Tuning a minibinder against a Nonomuraea repeat protein

The target is a tetratricopeptide repeat protein from Nonomuraea, or possibly one domain of it.

Target sequence: MRRHEQRAHAASELTLLGNTLYTQGDMLGAVIAYRRAARLAPPAMRAAVGLMLGLVLAELGDLRAAQRVLRRAARAEDQIIAGRARRTLTLITSDHLLSPPENLVRAPDIELLDRLARETTLADDRPEPGTPRNGRS

The site spans several helices and nearby loops, mixing hydrophobic side chains with charged ones. An 80-residue, three-helix minibinder meets it mainly through its first helix.

Starting binder: SVKKNLELRVNNFETRLDFSLKEGGPRLSPESIERAREVLEELKEALRAFEEIPPDATEEEQREYLREWFREQRRKAERR

This is the structural model for those sequences.
């Protein structure tokens, strides 16, 4: 009983962390947070978390991973979630290839949302983003 | 392409704002919600402005046009 509440709370916190990391431009960190959230999410949260994960994967250019999670989200009972997943699938299955998001204009055009994300930021124990782990050492 | 990445960013922010404001997680203040709507509208305006970029522009030139466009918008906002 309390274990389910603890998992749902942890999943919600990780989703918020993913949102914060995304608005800060740390898209790889956001993916990590969302994947952890998805593992802990109760059934009621899974479609929403999967949608958020798929959005970031698509913007990163990992289109196969994005399509997998978005197709799953497109089957959600919540038609708002399913509709947004289908819209995103339409965007990434067009003939146009996507540039990696890190090459897109990002910080100045989302600076206000970064401020908003900081207003909701939780304790700062996030791992370091973007560093190759064991490749050189 | 740069245009498609901007479309994805608009879609991503629109979706996040919608769920961050409607779902049962932590809620933003009314002031923060208004600011988030202003940023989303600016992104949508940037997408519309993209049609003015020369069709033969390289990806780097497209990014530079967008950077300059956003700088201009902030400059206008500061005059208020």
């Amino acid at each position: 009983m309390r274990r389910h509440e603890q998992r749902a709370h942890a999943a919600s916190e990780l989703t918020l962390l993913g949102n914060t990391l995304y608005t800060q431009g740390d898209m790889l960190g956001a993916v990590i947070a969302y994947r952890r959230a998805a593992r802990l999410a109760p059934p009621a949260m899974r479609a929403a978390v999967g949608l958020m994960l798929g959005l970031v994967l698509a913007e990163l250019g990992d289109l196969r991973a994005a399509q997998r999670v978005l197709r799953r989200a497109a089957r959600a009972e919540d038609q708002i979630i399913a509709g947004r997943a289908r819209r995103t699938l339409t965007l990434i299955t067009s003939d146009h290839l996507l540039s990696p998001p890190e090459n897109l204009v990002r910080a100045p055009d989302i600076e206000l949302l970064d401020r908003l994300a900081r207003e909701t930021t939780l304790a700062d124990d996030r791992p370091e983003p973007g560093t190759p782990r064991n490749g050189r050492s | 392409s740069v245009k498609k990445n901007l479309e994805l960013r608009v879609n991503n922010f629109e979706t996040r704002l919608d769920f961050s404001l409607k779902e049962g997680g932590p809620r933003l203040s009314p002031e923060s919600i208004e600011r988030a709507r202003e940023v989303l509208e600016e992104l949508k305006e940037a997408l519309r402005a993209f049609e003015e970029i020369p069709p033969d522009a390289t990806e780097e030139e497209q990014r530079e046009y967008l950077r300059e466009w956003f700088r201009e918008q902030r400059r206008k906002a500061e005059r208020r």

All structures and outcomes here come from a prediction model, and real binding may differ. Each step mutates the template, the best design so far. Mutated residues always belong to the binder, and their contact partners to the target.

What happens with Phe13 to Pro and Phe19 to Tyr? The pair is predicted to be damaging. In the template, Phe13 rests against Ile110 and Leu113, and Phe19 against Leu51, Met52 and Ile81. The variant has no reliable placement, perhaps because proline disrupts the first helix or the added hydroxyl suits a greasy patch poorly.

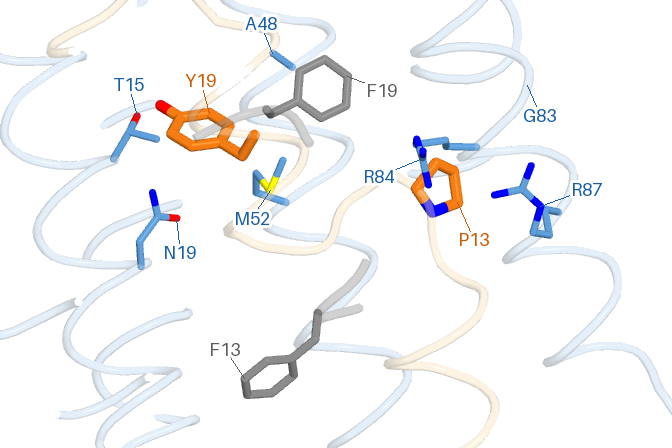
Phe19 to Tyr and Phe13 to Pro on the template's pose, with old side chains gray, new ones orange and target residues, including Met52 and Arg84, blue. Dashes in these pictures mark polar contacts in a single prediction; only those that persist from model to model count as bonds in the text.

How about Asn12 to Arg, Val39 to Phe and Phe70 to His? The prediction is damaging, with no dependable pose. Asn12 hydrogen bonds to the target's Tyr22 and Glu59, where arginine may be too long. Val39 and Phe70 make hydrophobic contacts with Leu112 and Val105, so any of the three could matter.

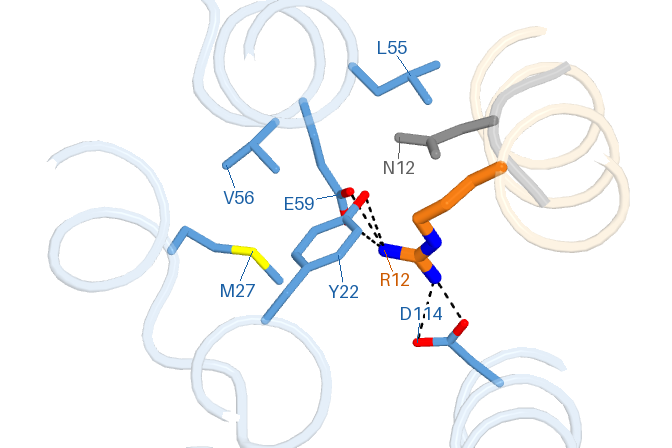
Asn12 to Arg, with target Tyr22, Leu55 and Glu59.

What do Arg16 to Asp and Ser29 to Tyr do? They are predicted to be damaging and leave the docking uncertain. Arg16 hydrogen bonds to Asn19 and Tyr34 and lies against Tyr22 and Met52, a reach that short, acidic aspartate probably lacks. Ser29 only grazes Glu119.

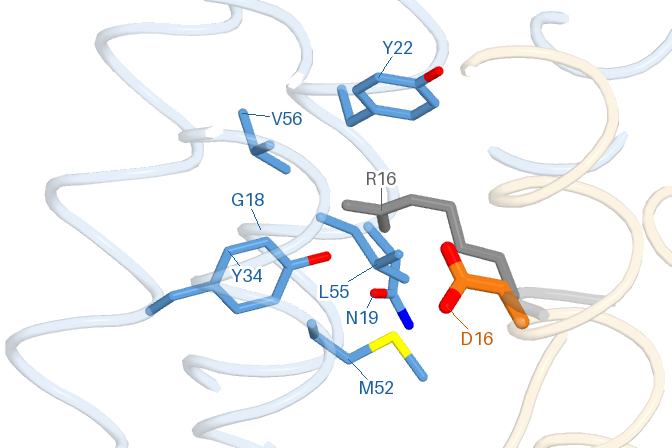
Arg16 to Asp on the template's pose, with target Asn19, Tyr22 and Tyr34.

And Leu6 to Asn, Arg35 to Lys and Phe70 to Leu? This set is predicted to be damaging. Leu6 brushes Leu104, Arg35 leans on Leu112, and Phe70 on Val105. With no trustworthy pose for the variant, these peripheral contacts don't explain the loss.

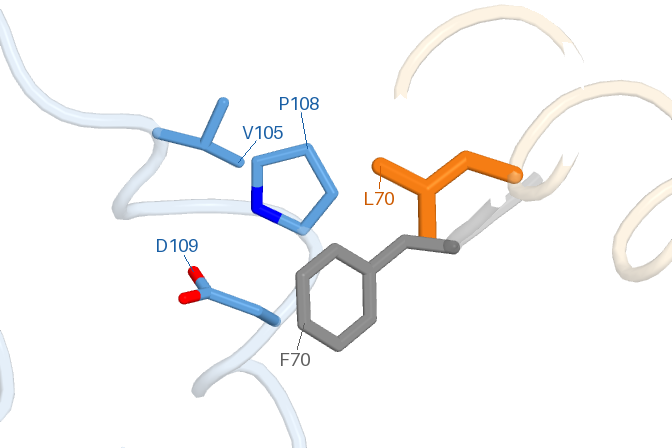
Phe70 to Leu on the template's pose, with target Val105, Pro108 and Asp109.

What comes of Leu8 to Ala, Ala36 to Arg and Leu66 to Ile? The expected effect is damaging, and the binder finds no clear position. Leu8 nestles among Ala58, Leu91, Ile92 and Leu98, where alanine would plausibly leave a gap. Ala36 skims Leu112, Leu113 and Leu116, while Leu66 has no consistent partner.

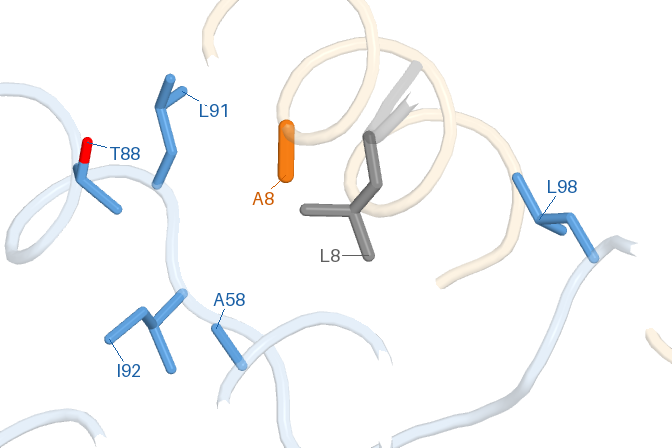
Leu8 to Ala, with target Ala58, Leu91, Ile92 and Leu98.

How do Phe19 to Gln, Arg35 to Lys and Val39 to Ser fare? Together they are predicted to be damaging, without a reliable pose. Polar side chains replace the ring against Leu51, Met52 and Ile81 and the valine against Leu112, so lost hydrophobic packing is a reasonable guess.

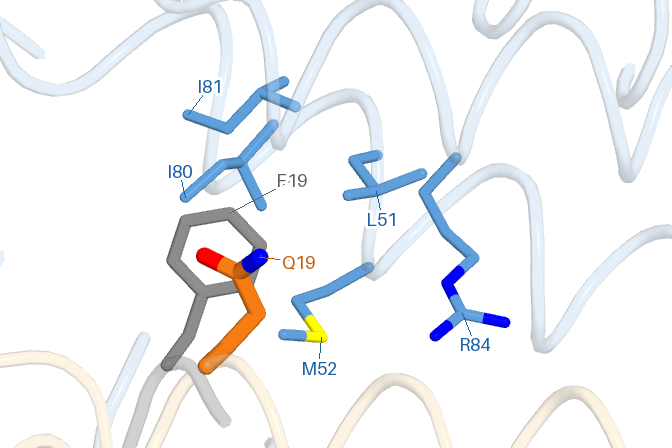
Phe19 to Gln, with target Leu51, Met52 and Ile81.

What about Glu14 to Asp, Glu59 to Met and Phe70 to Met? They are predicted to be tolerated, and the template stays. The binder shifts, and Asp14 forms salt bridges with Arg84 and Arg87, where glutamate only grazed Arg84. Position 70 trades Val105 for Leu112, while position 59 loses its hydrogen bond to Ser99. Gains and losses seem to cancel.

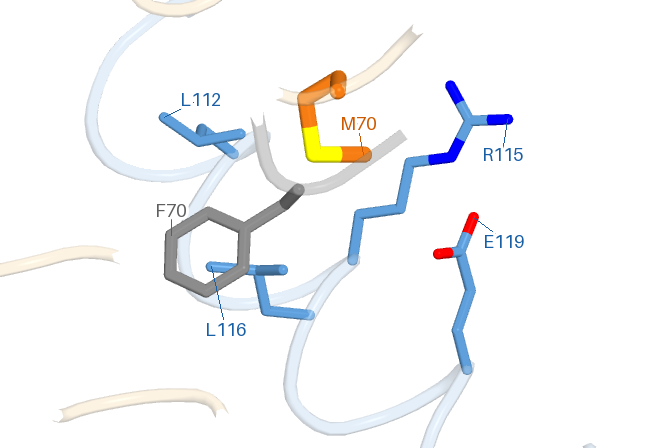
Phe70 to Met, with the old binder laid onto the new pose near target Leu112, Arg115 and Leu116.

What follows from Lys4 to Tyr and Arg16 to Ser? The model expects them to be damaging and cannot place the variant reliably. Lys4 lies against Leu98, where a ring may fit differently, and serine is probably too small to keep Arg16's hydrogen bonds and packing.

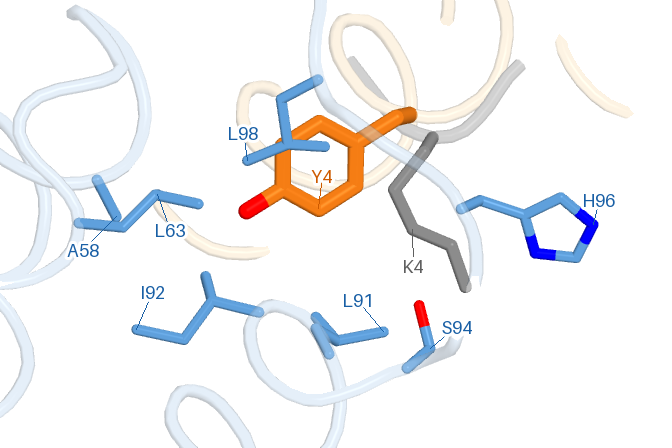
Lys4 to Tyr on the template's pose, with target Leu91, Ile92 and Leu98.

Where do Asn12 to Met, Phe13 to Leu and Leu43 to Phe lead? To a damaging prediction and an uncertain pose. Methionine cannot reproduce Asn12's hydrogen bonds to Tyr22 and Glu59, and leucine offers Ile110 and Leu113 less surface. Leu43 has no regular partner, though enlarging it could disturb the binder's fold.

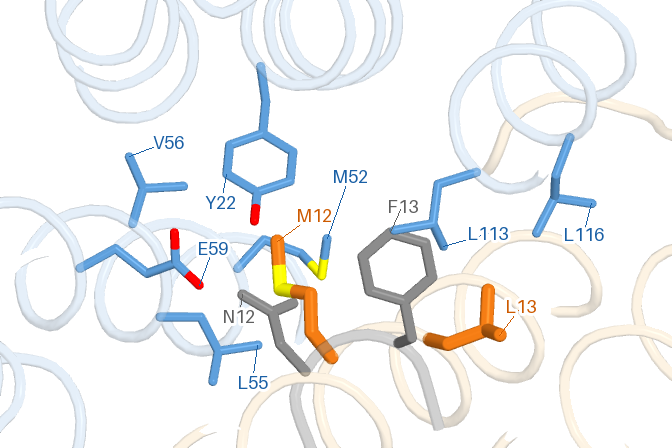
Asn12 to Met and Phe13 to Leu, with target Tyr22, Glu59 and Leu113.

How do Asn5 to Ile and Thr15 to Tyr compare? They are predicted to be tolerated, though without a dependable pose, and are not kept. Asn5 hydrogen bonds to the backbone of Ser99, and Thr15 to Arg84 while touching Leu51 and Leu55. These contacts don't explain why such different side chains change so little.

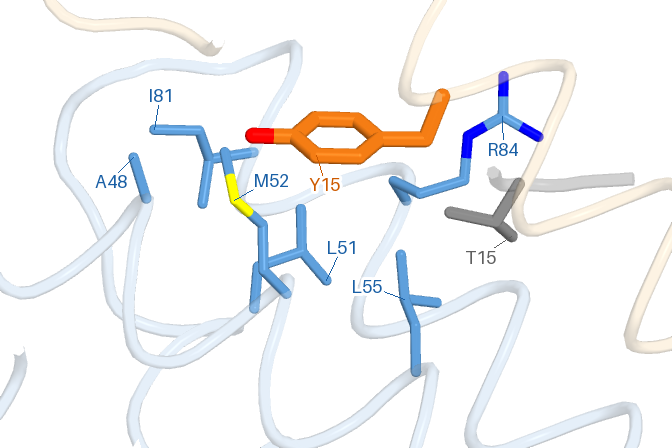
Thr15 to Tyr, with target Leu51, Leu55 and Arg84.

What of Ser1 to Met and Arg35 to Tyr? These are predicted to be damaging, and the docking is unclear. Ser1 bonds to Leu97 through its backbone, which methionine could also do. Tyrosine removes a positive charge near the target's Arg115, which might seem helpful, so the cause remains open.

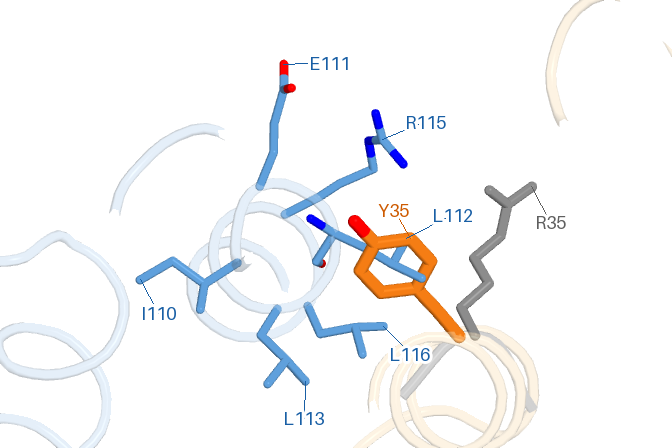
Arg35 to Tyr on the template's pose, with target Leu112 and Arg115.

What happens with Lys4 to Thr and Leu66 to His? The pair is expected to be tolerated and is not carried forward. Lys4's packing against Leu98 may be dispensable, and Leu66 has no steady partner, but the variant's pose is too uncertain to say more.

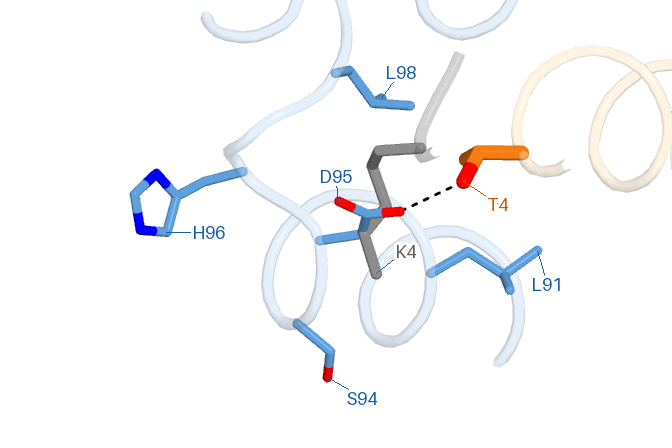
Lys4 to Thr, with target Leu91, Asp95 and Leu98.

And Arg9 to Trp with Glu14 to Asp? The prediction is that they are tolerated, so the template stands. Tryptophan cannot keep Arg9's salt bridges to the target's Glu59 and Asp109, hinting that this charge is optional, though the pose is unreliable. Glu14 has only a glancing contact with Arg84 to lose.

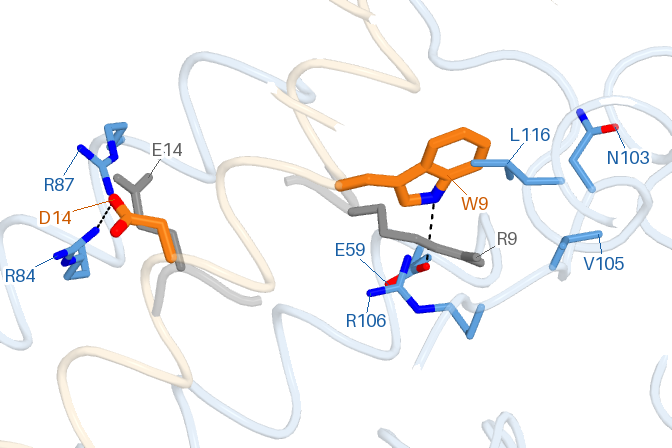
Arg9 to Trp and Glu14 to Asp, with target Glu59, Arg84 and Arg87.

What do Asn11 to Leu and Lys22 to Arg do? They are predicted to be advantageous, and both enter the template. Asn11 hydrogen bonded to Thr88 and touched Leu91, whereas leucine packs against Leu55 and Thr88 in a shifted pose. Arg22 forms a salt bridge with Asp78, where lysine had no steady partner. Either the hydrophobic fit or the charge pair could account for the gain.

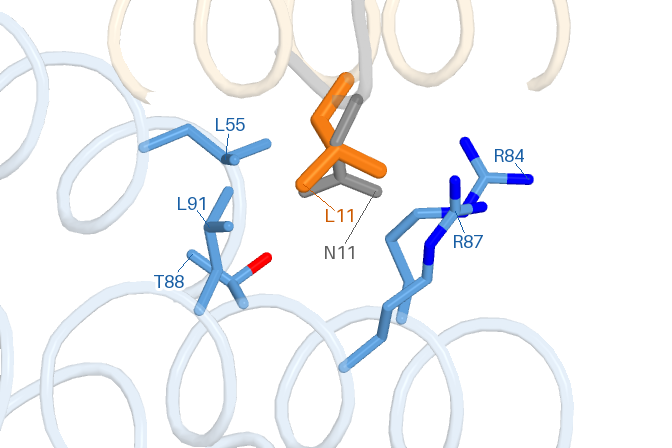
Asn11 to Leu, with the old binder laid onto the new pose near target Leu55 and Thr88.

How about Asn5 to Tyr and Arg16 to Leu? This pair is predicted to be damaging. Position 5, lacking a partner in this template, now reaches Glu59, Ile110 and Leu113. Leu16 still packs against Asn19 and Tyr22 and adds Met52, but loses arginine's hydrogen bond to Tyr34. That loss, or the accompanying shift, may outweigh the added packing.

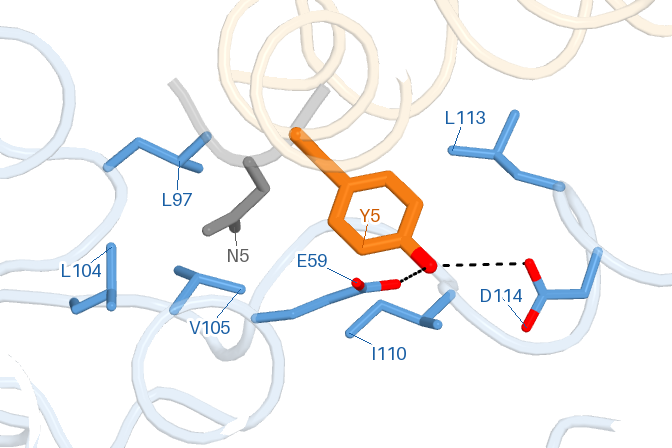
Asn5 to Tyr, with target Glu59, Ile110 and Leu113.

What comes of Leu8 to Tyr and Arg22 to Trp? The expected result is damaging. Tyr8 keeps Ala58 and hydrogen bonds to the backbone of Leu55, but leaves Leu91 and Ile92 as the binder moves. Trp22 gives up the Asp78 salt bridge and finds no replacement. Both losses are plausible causes.

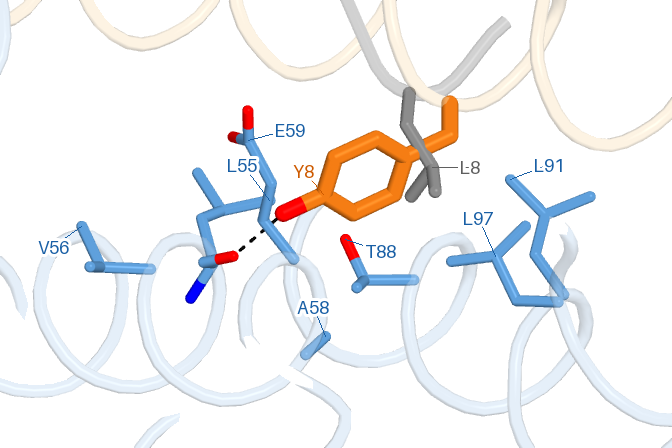
Leu8 to Tyr, with the old binder laid onto the new pose near target Leu55, Ala58 and Leu91.

How do Arg9 to Met, Leu28 to Glu and Arg63 to Trp fare? They are predicted to be strongly advantageous, and all three join the template. Met9 exchanges salt bridges with Glu59 and Asp114 for packing against Leu112 and Leu113. Glu28 packs against the target's Leu16, which leucine only grazed, and hydrogen bonds to Asn19. Trp63 makes little contact, shedding both a salt bridge with Asp109 and a likely repulsion from Arg106. The binder resettles, bringing its Phe19 onto Met45, and no single mutation can take the credit.

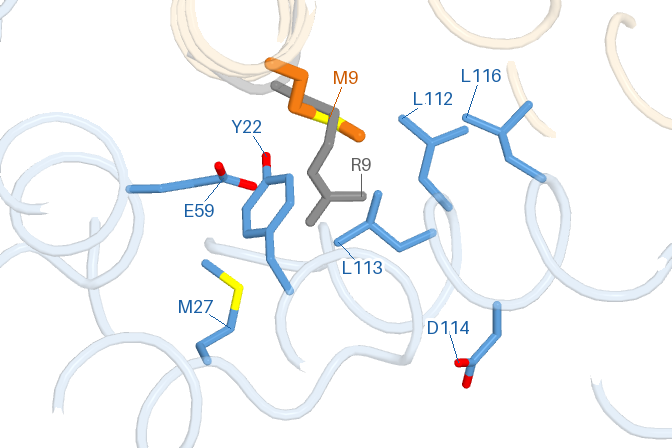
Arg9 to Met, with target Glu59, Leu112, Leu113 and Asp114.

What about Met9 to Lys and Arg16 to Leu? The model predicts them to be damaging. Lys9 restores salt bridges to Glu59 and Asp114 but abandons Leu112 and Leu113. Leu16 keeps its packing against Asn19 and Met52 yet loses the hydrogen bond to Thr23. The charge pairs apparently fail to repay these losses.

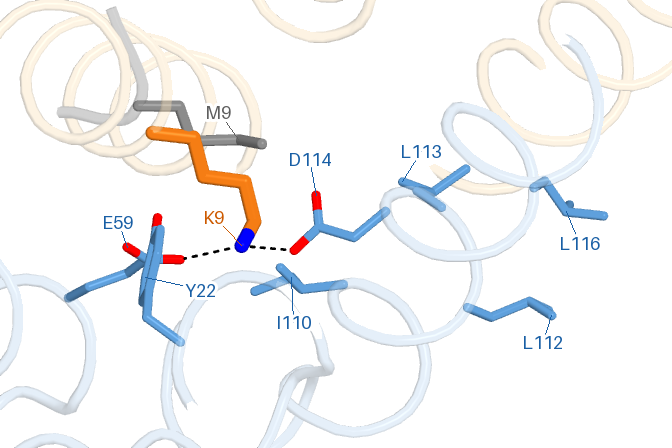
Met9 to Lys, with target Glu59, Leu112, Leu113 and Asp114.

And Asn5 to Tyr with Ser32 to Val? They are predicted to be severely damaging. Tyr5 packs against Ile110, where asparagine only brushed Arg106 and Pro108, and position 32 has no steady partner either way. The binder shifts, losing its Lys4 hydrogen bond to the Leu91 backbone and its Thr15 contact with Met52. The bulky ring may displace the helix, though valine could also affect the fold.

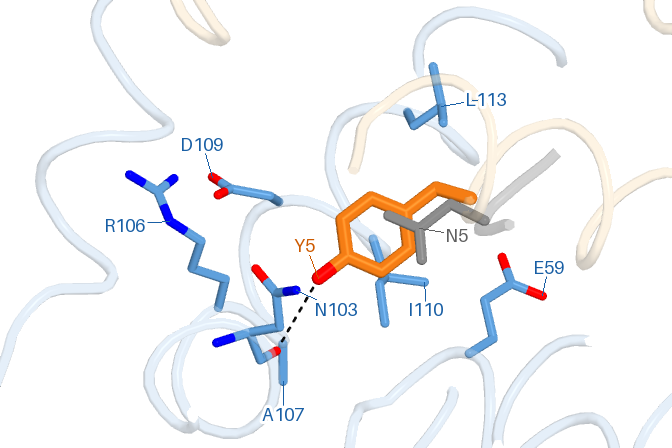
Asn5 to Tyr, with target Arg106, Asp109 and Ile110.

The best design carries Arg9 to Met, Asn11 to Leu, Lys22 to Arg, Leu28 to Glu and Arg63 to Trp. It is predicted to be far better than the start, with a confidently modelled interface.

Final binder: SVKKNLELMVLNFETRLDFSLREGGPRESPESIERAREVLEELKEALRAFEEIPPDATEEEQWEYLREWFREQRRKAERR

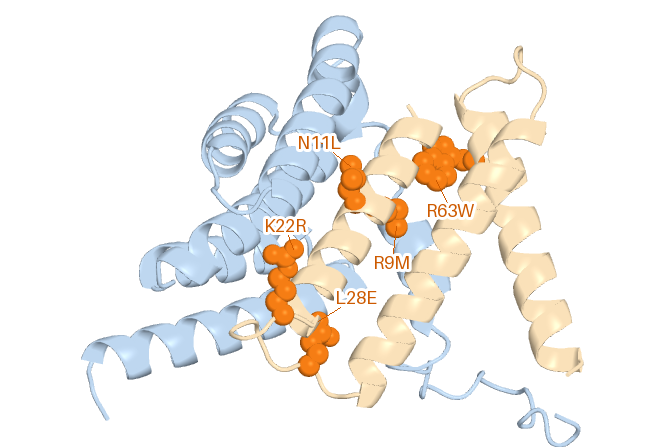
The final complex, with the target pale blue, the binder pale orange and side chains that differ from the start as orange spheres.

The predictions favor a first helix with a hydrophobic face. Binder Leu8 meets the target's Ala58 and Leu91, Met9 meets Leu112 and Leu113, Leu11 meets Leu55, and Phe19 meets Met45, Ala48 and Val49. The binder's Asn12 and Phe13 both rest against target Tyr22, and its Phe70 adds packing on Leu112 and Leu116.

Polar partners complete the modelled fit. The binder's Thr15 and Asp18 engage target Arg84, its long Arg16 reaches Thr23, its Arg22 pairs with Asp78, and its Glu28 hydrogen bonds to Asn19.

The predictions argue against shortening the binder's Arg16, putting tyrosine at position 5, shrinking or enlarging Leu8, making Phe19 more polar, or replacing Asn12 with a long side chain. Each of these mutations came with others, so the warnings are inferences from combinations.